The target is a LysR-family regulatory helix-turn-helix protein from Actinomycetes, possibly just one domain of it. The site is mostly helical, with many nonpolar side chains and a few charged ones. The binder is an 89-residue minibinder that faces it with helices 2 and 3.

Target sequence: MNERELQAFVSVAQHGRMDLAARSLGYSQPAVSYQIKCLEQTLGTRLFARNSNGAVLTRAGRLMLPSAQAVLVLMAGIKTSTTVNVPVAA

Starting binder: SALLAAARRTLERLAEEGPGDPEAGLLRMFEFWAKLAVRILDEQEEEAEQTEDEGEAEREEEEAEELIRQLNPINIEVAADAVRRWLAQ

Predicted complex (target, then binder):
């Protein structure tokens, strides 16, 4: 599992549409769909309802979304600390 | 329960192992917790298929979701503390 897969999940959940998430991330819609499928395979469950195009989270998707968002926020904080020579996390 | 205690210890170990690569540590913690959550949901759904009482099935559903939330080591405060510890090393 990697950051791109998690970004795809969170962005689609936030926008409620696969195409809007793709535009926000700067990827094609097939690339975003593929990243979500990879994440779902890794976890062994669907995160979005079949044929919803990202509009409907599954039970698992609803439960996981807050933690996925937190992980991405913290990873952004780590990157800020490591990309400047002053090790400060906010 | 013994399962809850074992899961918590594992998640705490993974959080502490992240000093070499804290981004990888966060991803590992989330992946472990998420896979555990899927297992809990699958087991609850299998039990619900065998349950004739809809009221009991709804209670089991809510209990499984609460258990998953209680096991989650990743929230803003806990994760922020972990990151601060990793960066201080």
């Amino acid at each position: 599992m990697n950051e791109r897969e998690l970004q795809a999940f969170v962005s689609v959940a936030q926008h409620g549409r696969m195409d809007l998430a793709a535009r926000s991330l700067g990827y094609s819609q097939p690339a975003v769909s593929y990243q979500i499928k990879c994440l779902e395979q890794t976890l062994g469950t669907r995160l979005f309802a079949r044929n919803s195009n990202g509009a409907v989270l599954t039970r698992a998707g609803r439960l996981m979304l807050p933690s996925a968002q937190a992980v991405l926020v913290l990873m952004a904080g780590i990157k800020t600390s490591t990309t400047v020579n002053v090790p400060v996390a906010a | 329960s013994a399962l809850l205690a074992a899961a918590r210890r594992t998640l705490e170990r993974l959080a502490e192992e992240g000093p070499g690569d804290p981004e990888a540590g966060l991803l590992r913690m989330f992946e472990f917790w998420a896979k555990l959550a899927v297992r809990i949901l699958d087991e609850q759904e299998e039990e619900a298929e065998q349950t004739e009482d809809e009221g009991e099935a709804e209670r089991e559903e809510e209990e499984a979701e609460e258990l998953i939330r209680q096991l989650n080591p990743i929230n803003i405060e806990v994760a922020a503390d972990a990151v601060r510890r990793w960066l201080a090393q």

Nothing here is measured: every structure and every effect on binding is a computed prediction. Mutations are always in the binder, and each mutant is made from and compared with the parent, the best design so far.

## Mutant 1

Is the binder predicted to bind worse than the parent after A79->R?

Result: No, about the same, so the parent stays. Binder A79 in helix 3 rests against target L74, while arginine finds no lasting partner. That small contact appears dispensable.

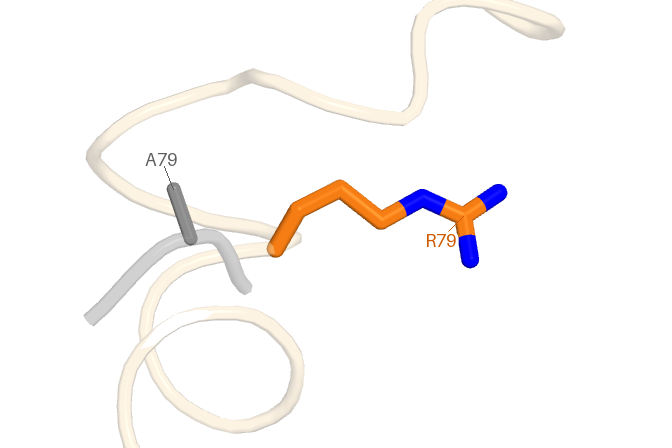
A79->R, with the old side chain in gray and the new in orange; target residues, blue in close-ups, are too distant to appear here. Dashes in these pictures mark polar contacts in a single prediction; the text goes by what most predictions agree on, which may be fewer bonds.

## Mutant 2

After E65->D and L87->K, how well is the binder expected to bind?

Result: Probably better than before, and this becomes the parent. In helix 3, the shorter D65 keeps the salt bridge to target R59 and the contact with L63. K87 still meets target S81 and adds a hydrogen bond to the G77 backbone. Binder N75 also gains a hydrogen bond to target S67. Neither mutation can be credited alone.

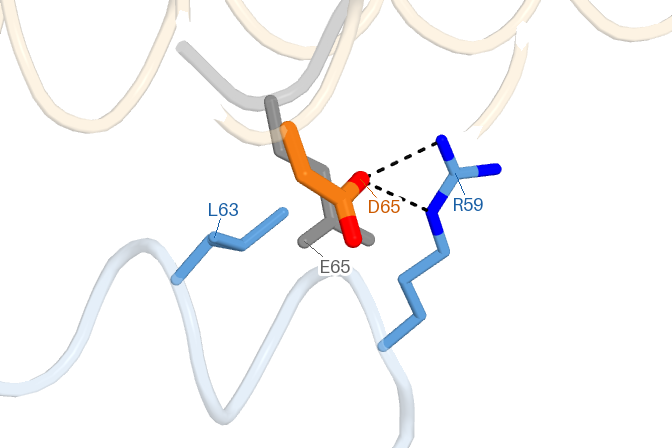
E65->D with target R59 and L63.

## Mutant 3

Is P73->A a predicted upgrade over the parent?

Result: Yes, it's an upgrade, and it is carried forward. Neither residue makes steady contact with the target, so contacts do not explain the gain. Proline lacks the backbone NH that helices use for hydrogen bonding, so alanine may let helix 3 settle better.

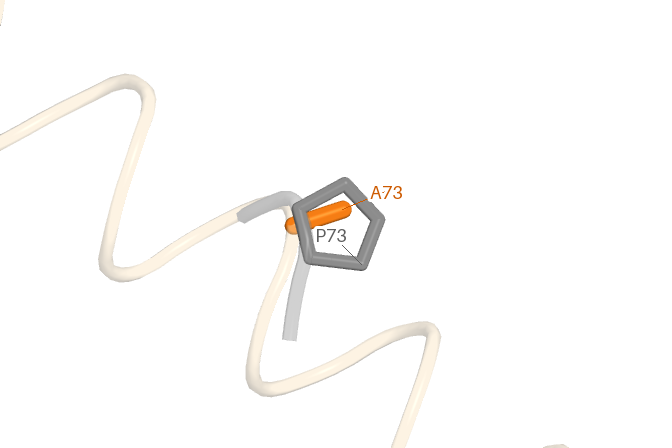
P73->A, with no target residue close enough to draw.

## Mutant 4

Weaker or stronger, by prediction: the binder with F30->Q, E45->F and V83->N?

Result: Weaker, so the parent stays. In helix 2, Q30 loses the ring's contacts with target L6 and A68, and F45 lies against target R59 without a salt bridge. In helix 3, N83 keeps target I78 but loses L74. Polar groups on nonpolar surface and a missing charge pair could each contribute.

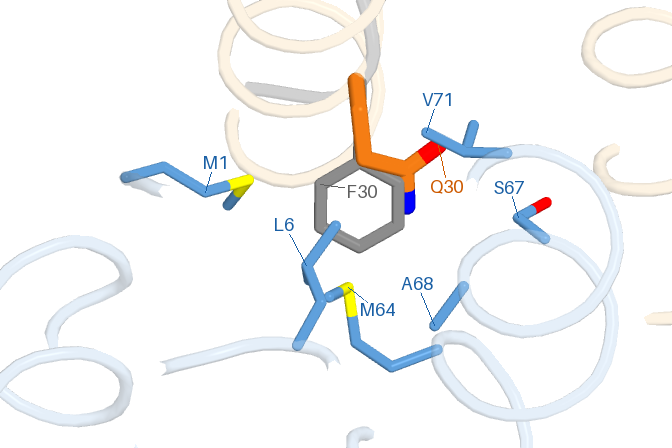
F30->Q with target M1, L6, M64, S67, A68 and V71.

## Mutant 5

Are G20->D, W33->F and V38->T together predicted to be favourable or unfavourable for binding?

Result: Favourable, and all three enter the parent. Loop position 20 has no steady target contact either way. In helix 2, F33 covers target M64 and S67 as tryptophan does, while T38 stays against target T45 and adds a hydrogen bond to the L43 backbone. Binder N72 also gains a hydrogen bond to the target L63 backbone. This mutant cannot separate the three contributions.

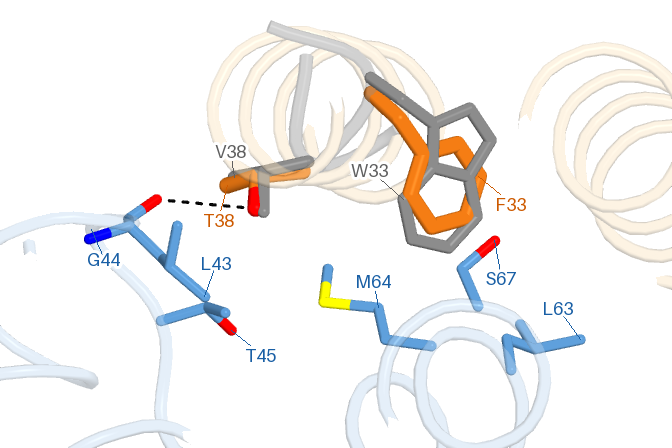
V38->T and W33->F with target L43, G44, T45, L63, M64 and S67.

## Mutant 6

Quick check on Q44->E: predicted gain, loss, or wash?

Result: Wash, so Q44 stays. Its hydrogen bond from helix 2 to target R59 becomes a salt bridge. That arginine already pairs with binder E45, E61 and D65, so another acid may have little to add.

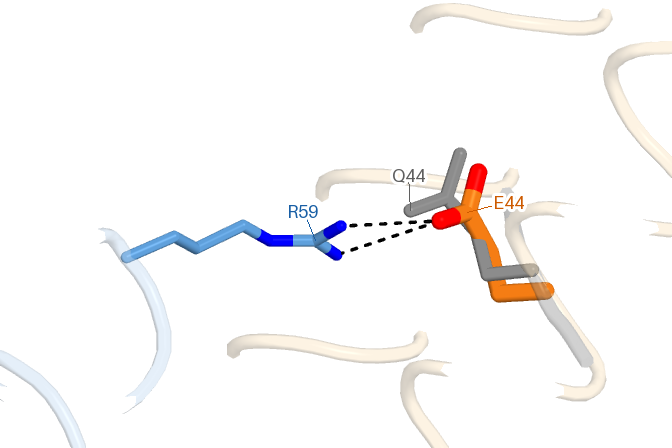
Q44->E with target R59.

## Mutant 7

Does E31->R make for a worse predicted binder than the parent?

Result: No, it binds about the same in the model and is not kept. Both side chains reach from helix 2 to target M1 and T42. Reversing the charge matters little, suggesting that this contact is not driven by charge.

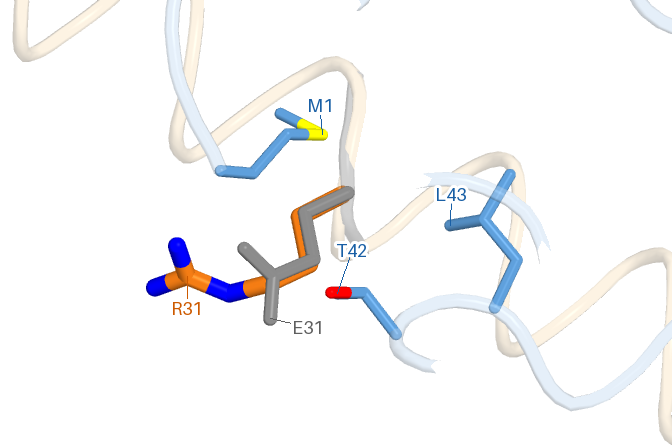
E31->R with target M1, T42 and L43.

## Mutant 8

After L41->K, how well is the binder expected to bind?

Result: Probably about as well as before, and the parent stays. Lysine in helix 2 keeps leucine's contacts with target R59 and A60 but loses L63, and binder E61 gives up its bonds to R59. The contacts do not explain why this costs so little.

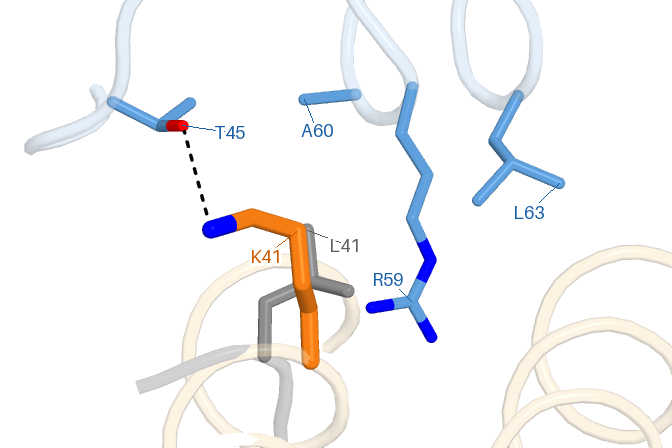
L41->K with target T45, R59, A60 and L63.

## Mutant 9

Do T38->W, N72->Q and A79->K add up to a predicted upgrade?

Result: No, they are a large downgrade and are dropped. W38 trades the hydrogen bond to the target L43 backbone for one to G44. Q72 keeps its bond to the target L63 backbone but loses those to S67, and K79 now touches target V71. Bulk against the target's G44 loop and the loss at S67 are plausible causes, though neither is isolated.

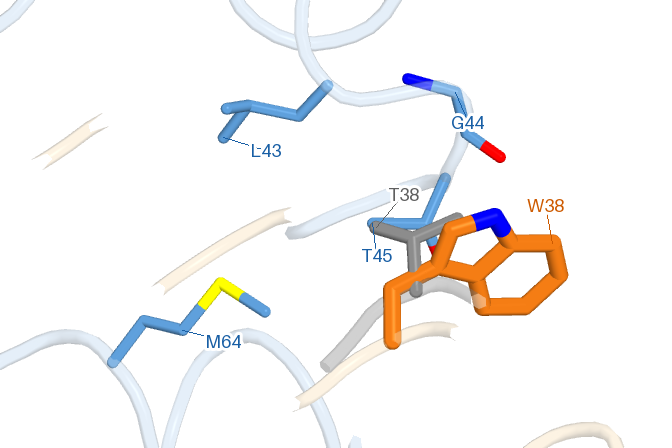
T38->W with target L43, G44, T45 and M64.

## Mutant 10

Weaker or stronger, by prediction: the binder with E23->F and D65->Y?

Result: Weaker, so neither is kept. F23 in helix 2 still touches target M75 and I78 and removes a like charge near target E3, but gives up the salt bridge to K79. Y65 replaces its salt bridge to target R59 with a hydrogen bond, and binder L41, Q44 and E61 also lose interactions with R59. Aromatic rings seem a poor exchange for these charge pairs.

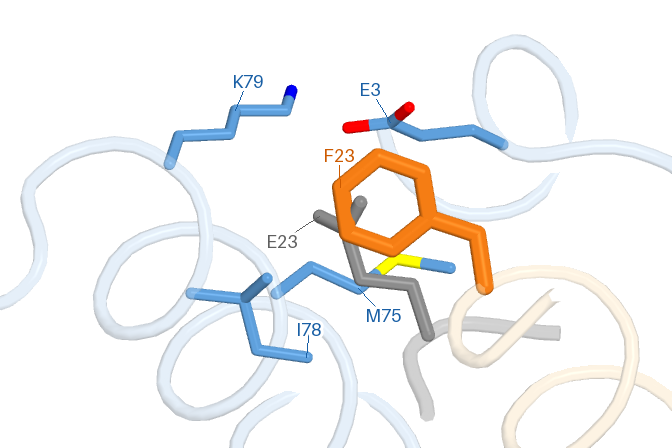
E23->F with target E3, M75, I78 and K79.

## Mutant 11

Are F30->V, E31->L and T38->H together predicted to be favourable or unfavourable?

Result: Strongly unfavourable, and the parent stays. The short V30 no longer reaches target L6 or A68, L31 loses target T42, and H38 shifts its hydrogen bond from the target L43 backbone to G44. Binder E23 also loses its salt bridge. The changes at 30 and 38 echo mutants 4 and 9, making both suspects.

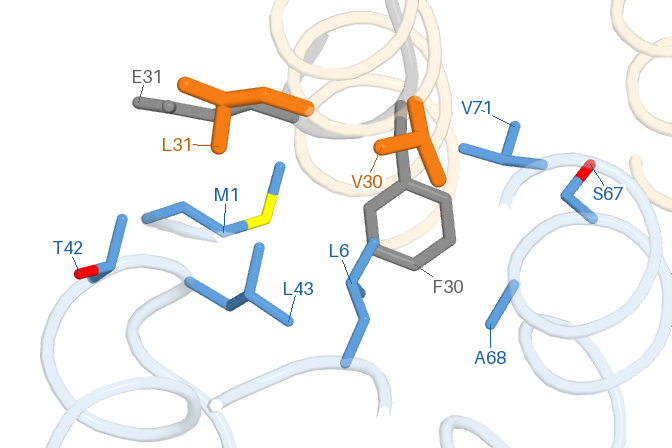
F30->V and E31->L with target M1, L6, T42, L43, S67, A68 and V71.

## Mutant 12

Quick check on A34->M with T38->N: predicted gain, loss, or wash?

Result: Loss, so both are dropped. M34 keeps alanine's contacts with target L43 and M64 and extends to L39, while N38 preserves threonine's contacts. Further along helix 2, binder E23, L27 and E31 lose interactions with target K79, M1 and T42, respectively. The larger side chains may nudge the helix out of place.

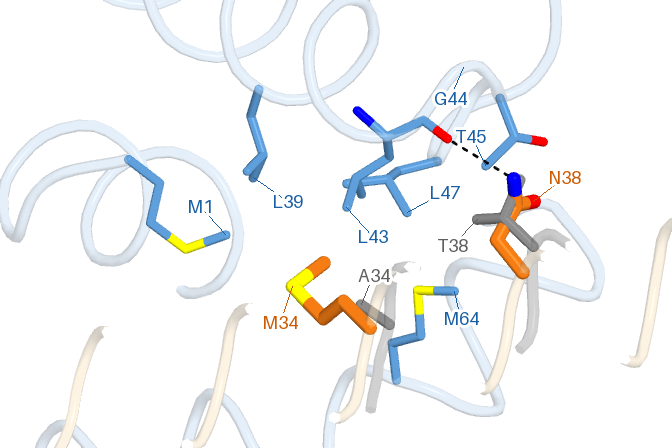
A34->M and T38->N with target M1, L39, L43, G44, T45, L47 and M64.

## Mutant 13

Is the binder predicted to bind worse than the parent after E61->R?

Result: No, about the same, and E61 stays. Arginine in helix 3 loses the salt bridge and puts positive charge near target R59 and R62. The backbone hydrogen bond to R59 survives, and the other acids may make this salt bridge redundant.

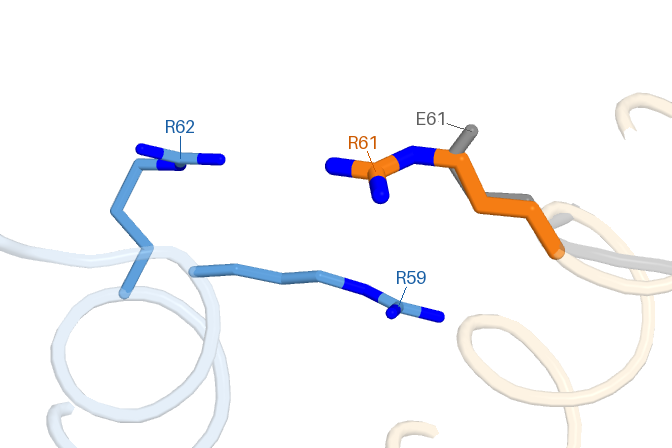
E61->R with target R59 and R62.

## Mutant 14

After A37->T and E61->Q, how well is the binder expected to bind?

Result: Probably about as well as before, so the parent stays. T37 in helix 2 meets target M64, which alanine only grazes. Q61 loses the salt bridge to target R59 but keeps the backbone hydrogen bond, again suggesting that this charge is optional.

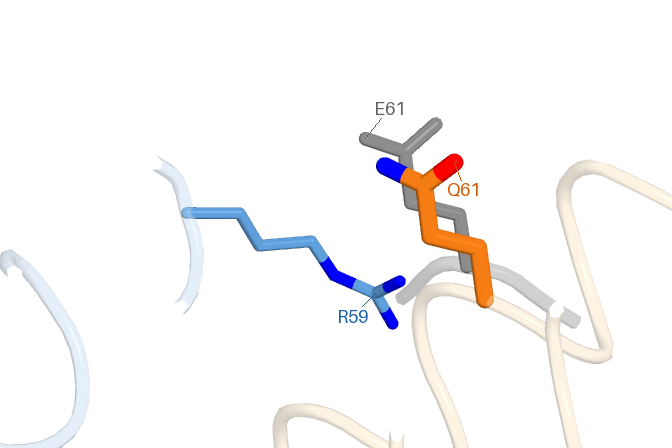
E61->Q with target R59.

## Mutant 15

Is F30->M with N72->S a predicted upgrade?

Result: No, it's a sideways move and is not kept. M30 retains the ring's contacts with target M1, L6, S67 and A68 and adds V71, so a long nonpolar chain seems able to stand in. S72 loses target L63 and P66 but, unlike glutamine, still hydrogen-bonds to S67.

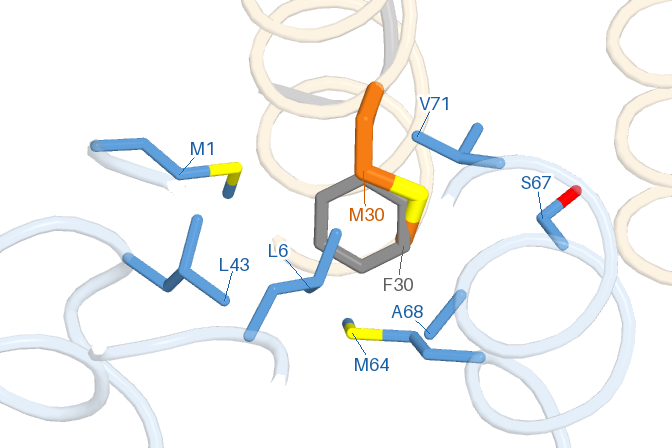
F30->M with target M1, L6, L43, M64, S67, A68 and V71.

## Mutant 16

Weaker or stronger, by prediction: the binder with E31->T and W86->Y?

Result: Neither, and the parent stays. T31 only brushes target M1, T42 and L43. Near the end of helix 3, W86 covers target I78, S81 and T82, whereas tyrosine just grazes I78. Both sets of contacts appear to contribute little.

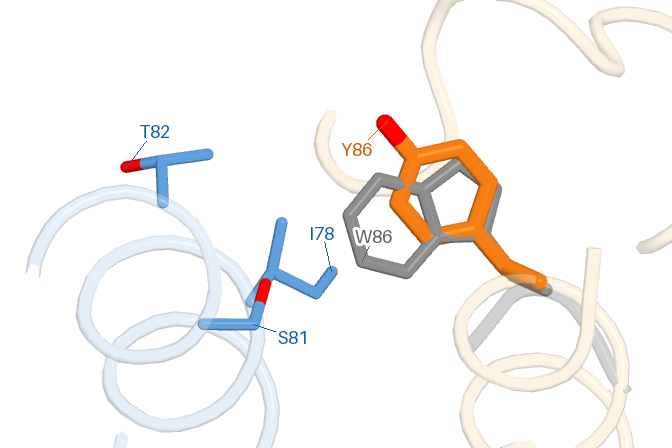
W86->Y with target I78, S81 and T82.

## Mutant 17

Are E31->D and R69->H together predicted to be favourable or unfavourable?

Result: Neither; they look neutral and are not kept. The shorter D31 largely withdraws from target M1 and T42, again at no evident cost. Position 69 in helix 3 only skims target L63 with either side chain.

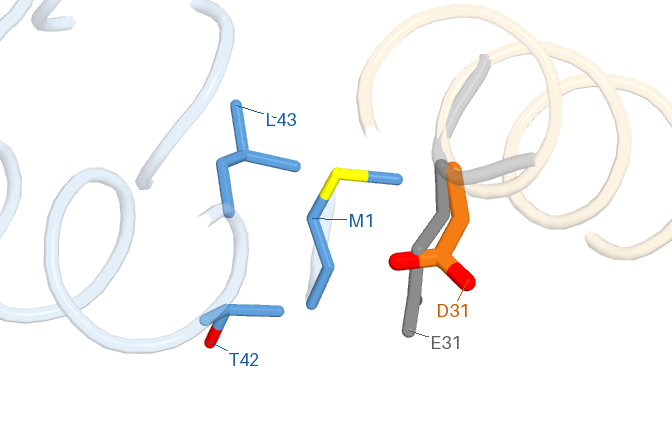
E31->D with target M1, T42 and L43.

## Mutant 18

Quick check on T38->V: predicted gain, loss, or wash?

Result: Wash, so T38 stays. Valine keeps the contact with target T45 but cannot hydrogen-bond to the L43 backbone. A compact shape therefore seems to matter more than the hydroxyl, and mutant 5 may owe its gain to G20->D, W33->F or both.

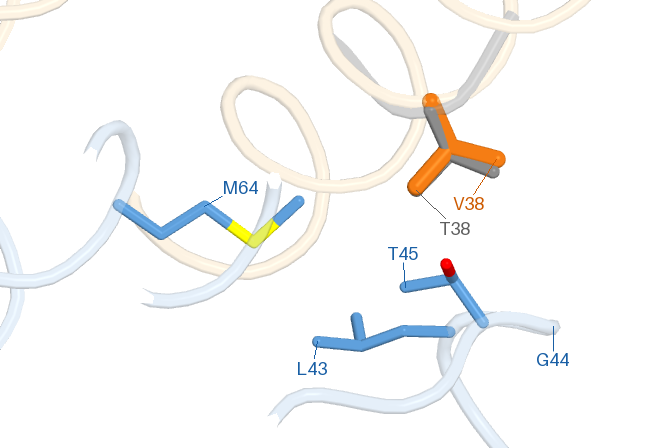
T38->V with target L43, G44, T45 and M64.

## Mutant 19

Is the binder predicted to bind worse than the parent after D21->N and K87->L?

Result: No, about the same, so the parent stays. Loop position 21 has no steady target contact. In this parent K87 only brushes target G77 and S81, and leucine brushes S81. This hints that E65->D matters more in mutant 2, although the background has since changed.

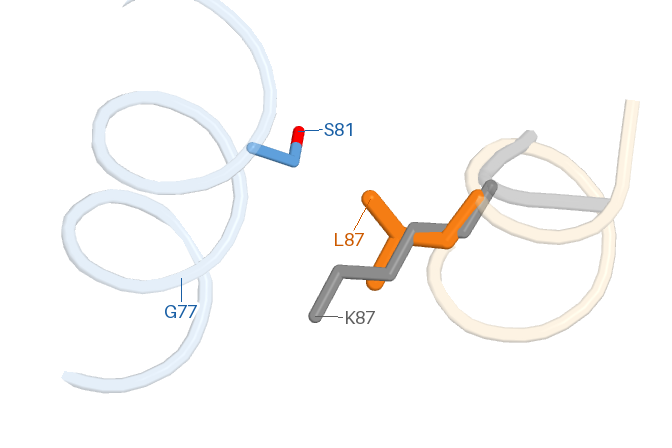
K87->L with target G77 and S81.

## What the target wants

The best design overall is mutant 5, carrying G20->D, W33->F, V38->T, E65->D, P73->A and L87->K. It is predicted to bind far better than the starting binder, with a confidently modelled interface.

Final binder: SALLAAARRTLERLAEEGPDDPEAGLLRMFEFFAKLATRILDEQEEEAEQTEDEGEAEREEEEADELIRQLNAINIEVAADAVRRWKAQ

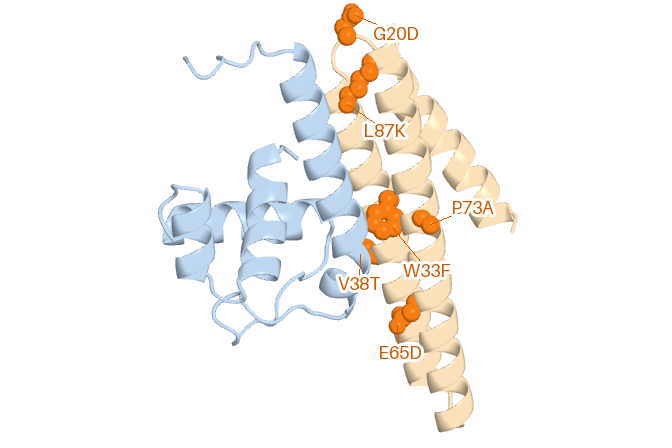
The final complex, with the target in pale blue, the binder in pale orange and side chains that differ from the start as orange spheres.

The predictions favor a nonpolar face on binder helix 2: L26 and L27 against target M75, phenylalanine or methionine at 30 reaching target L6 and A68, F33 against target M64, and a small A34 beside target L43. At binder position 38, compact threonine or valine suits the target's loop. Helix 3 does better without proline at 73, and supplies V83 against target L74 and I78.

Among polar contacts, the predictions favor keeping binder E45 and D65 at target R59, binder E23 at target K79, and asparagine or serine at 72 bonded to target S67. Another acid at 44 adds nothing evident, and binder positions 31, 41, 61, 69, 79, 86 and 87 each tolerate some substitution.

They argue against short or polar residues at binder position 30, a polar one at 83, added bulk at 34 or 38, and aromatic rings replacing the acids at 23, 45 and 65. Each of these warnings comes from combined mutations, so the individual costs remain uncertain.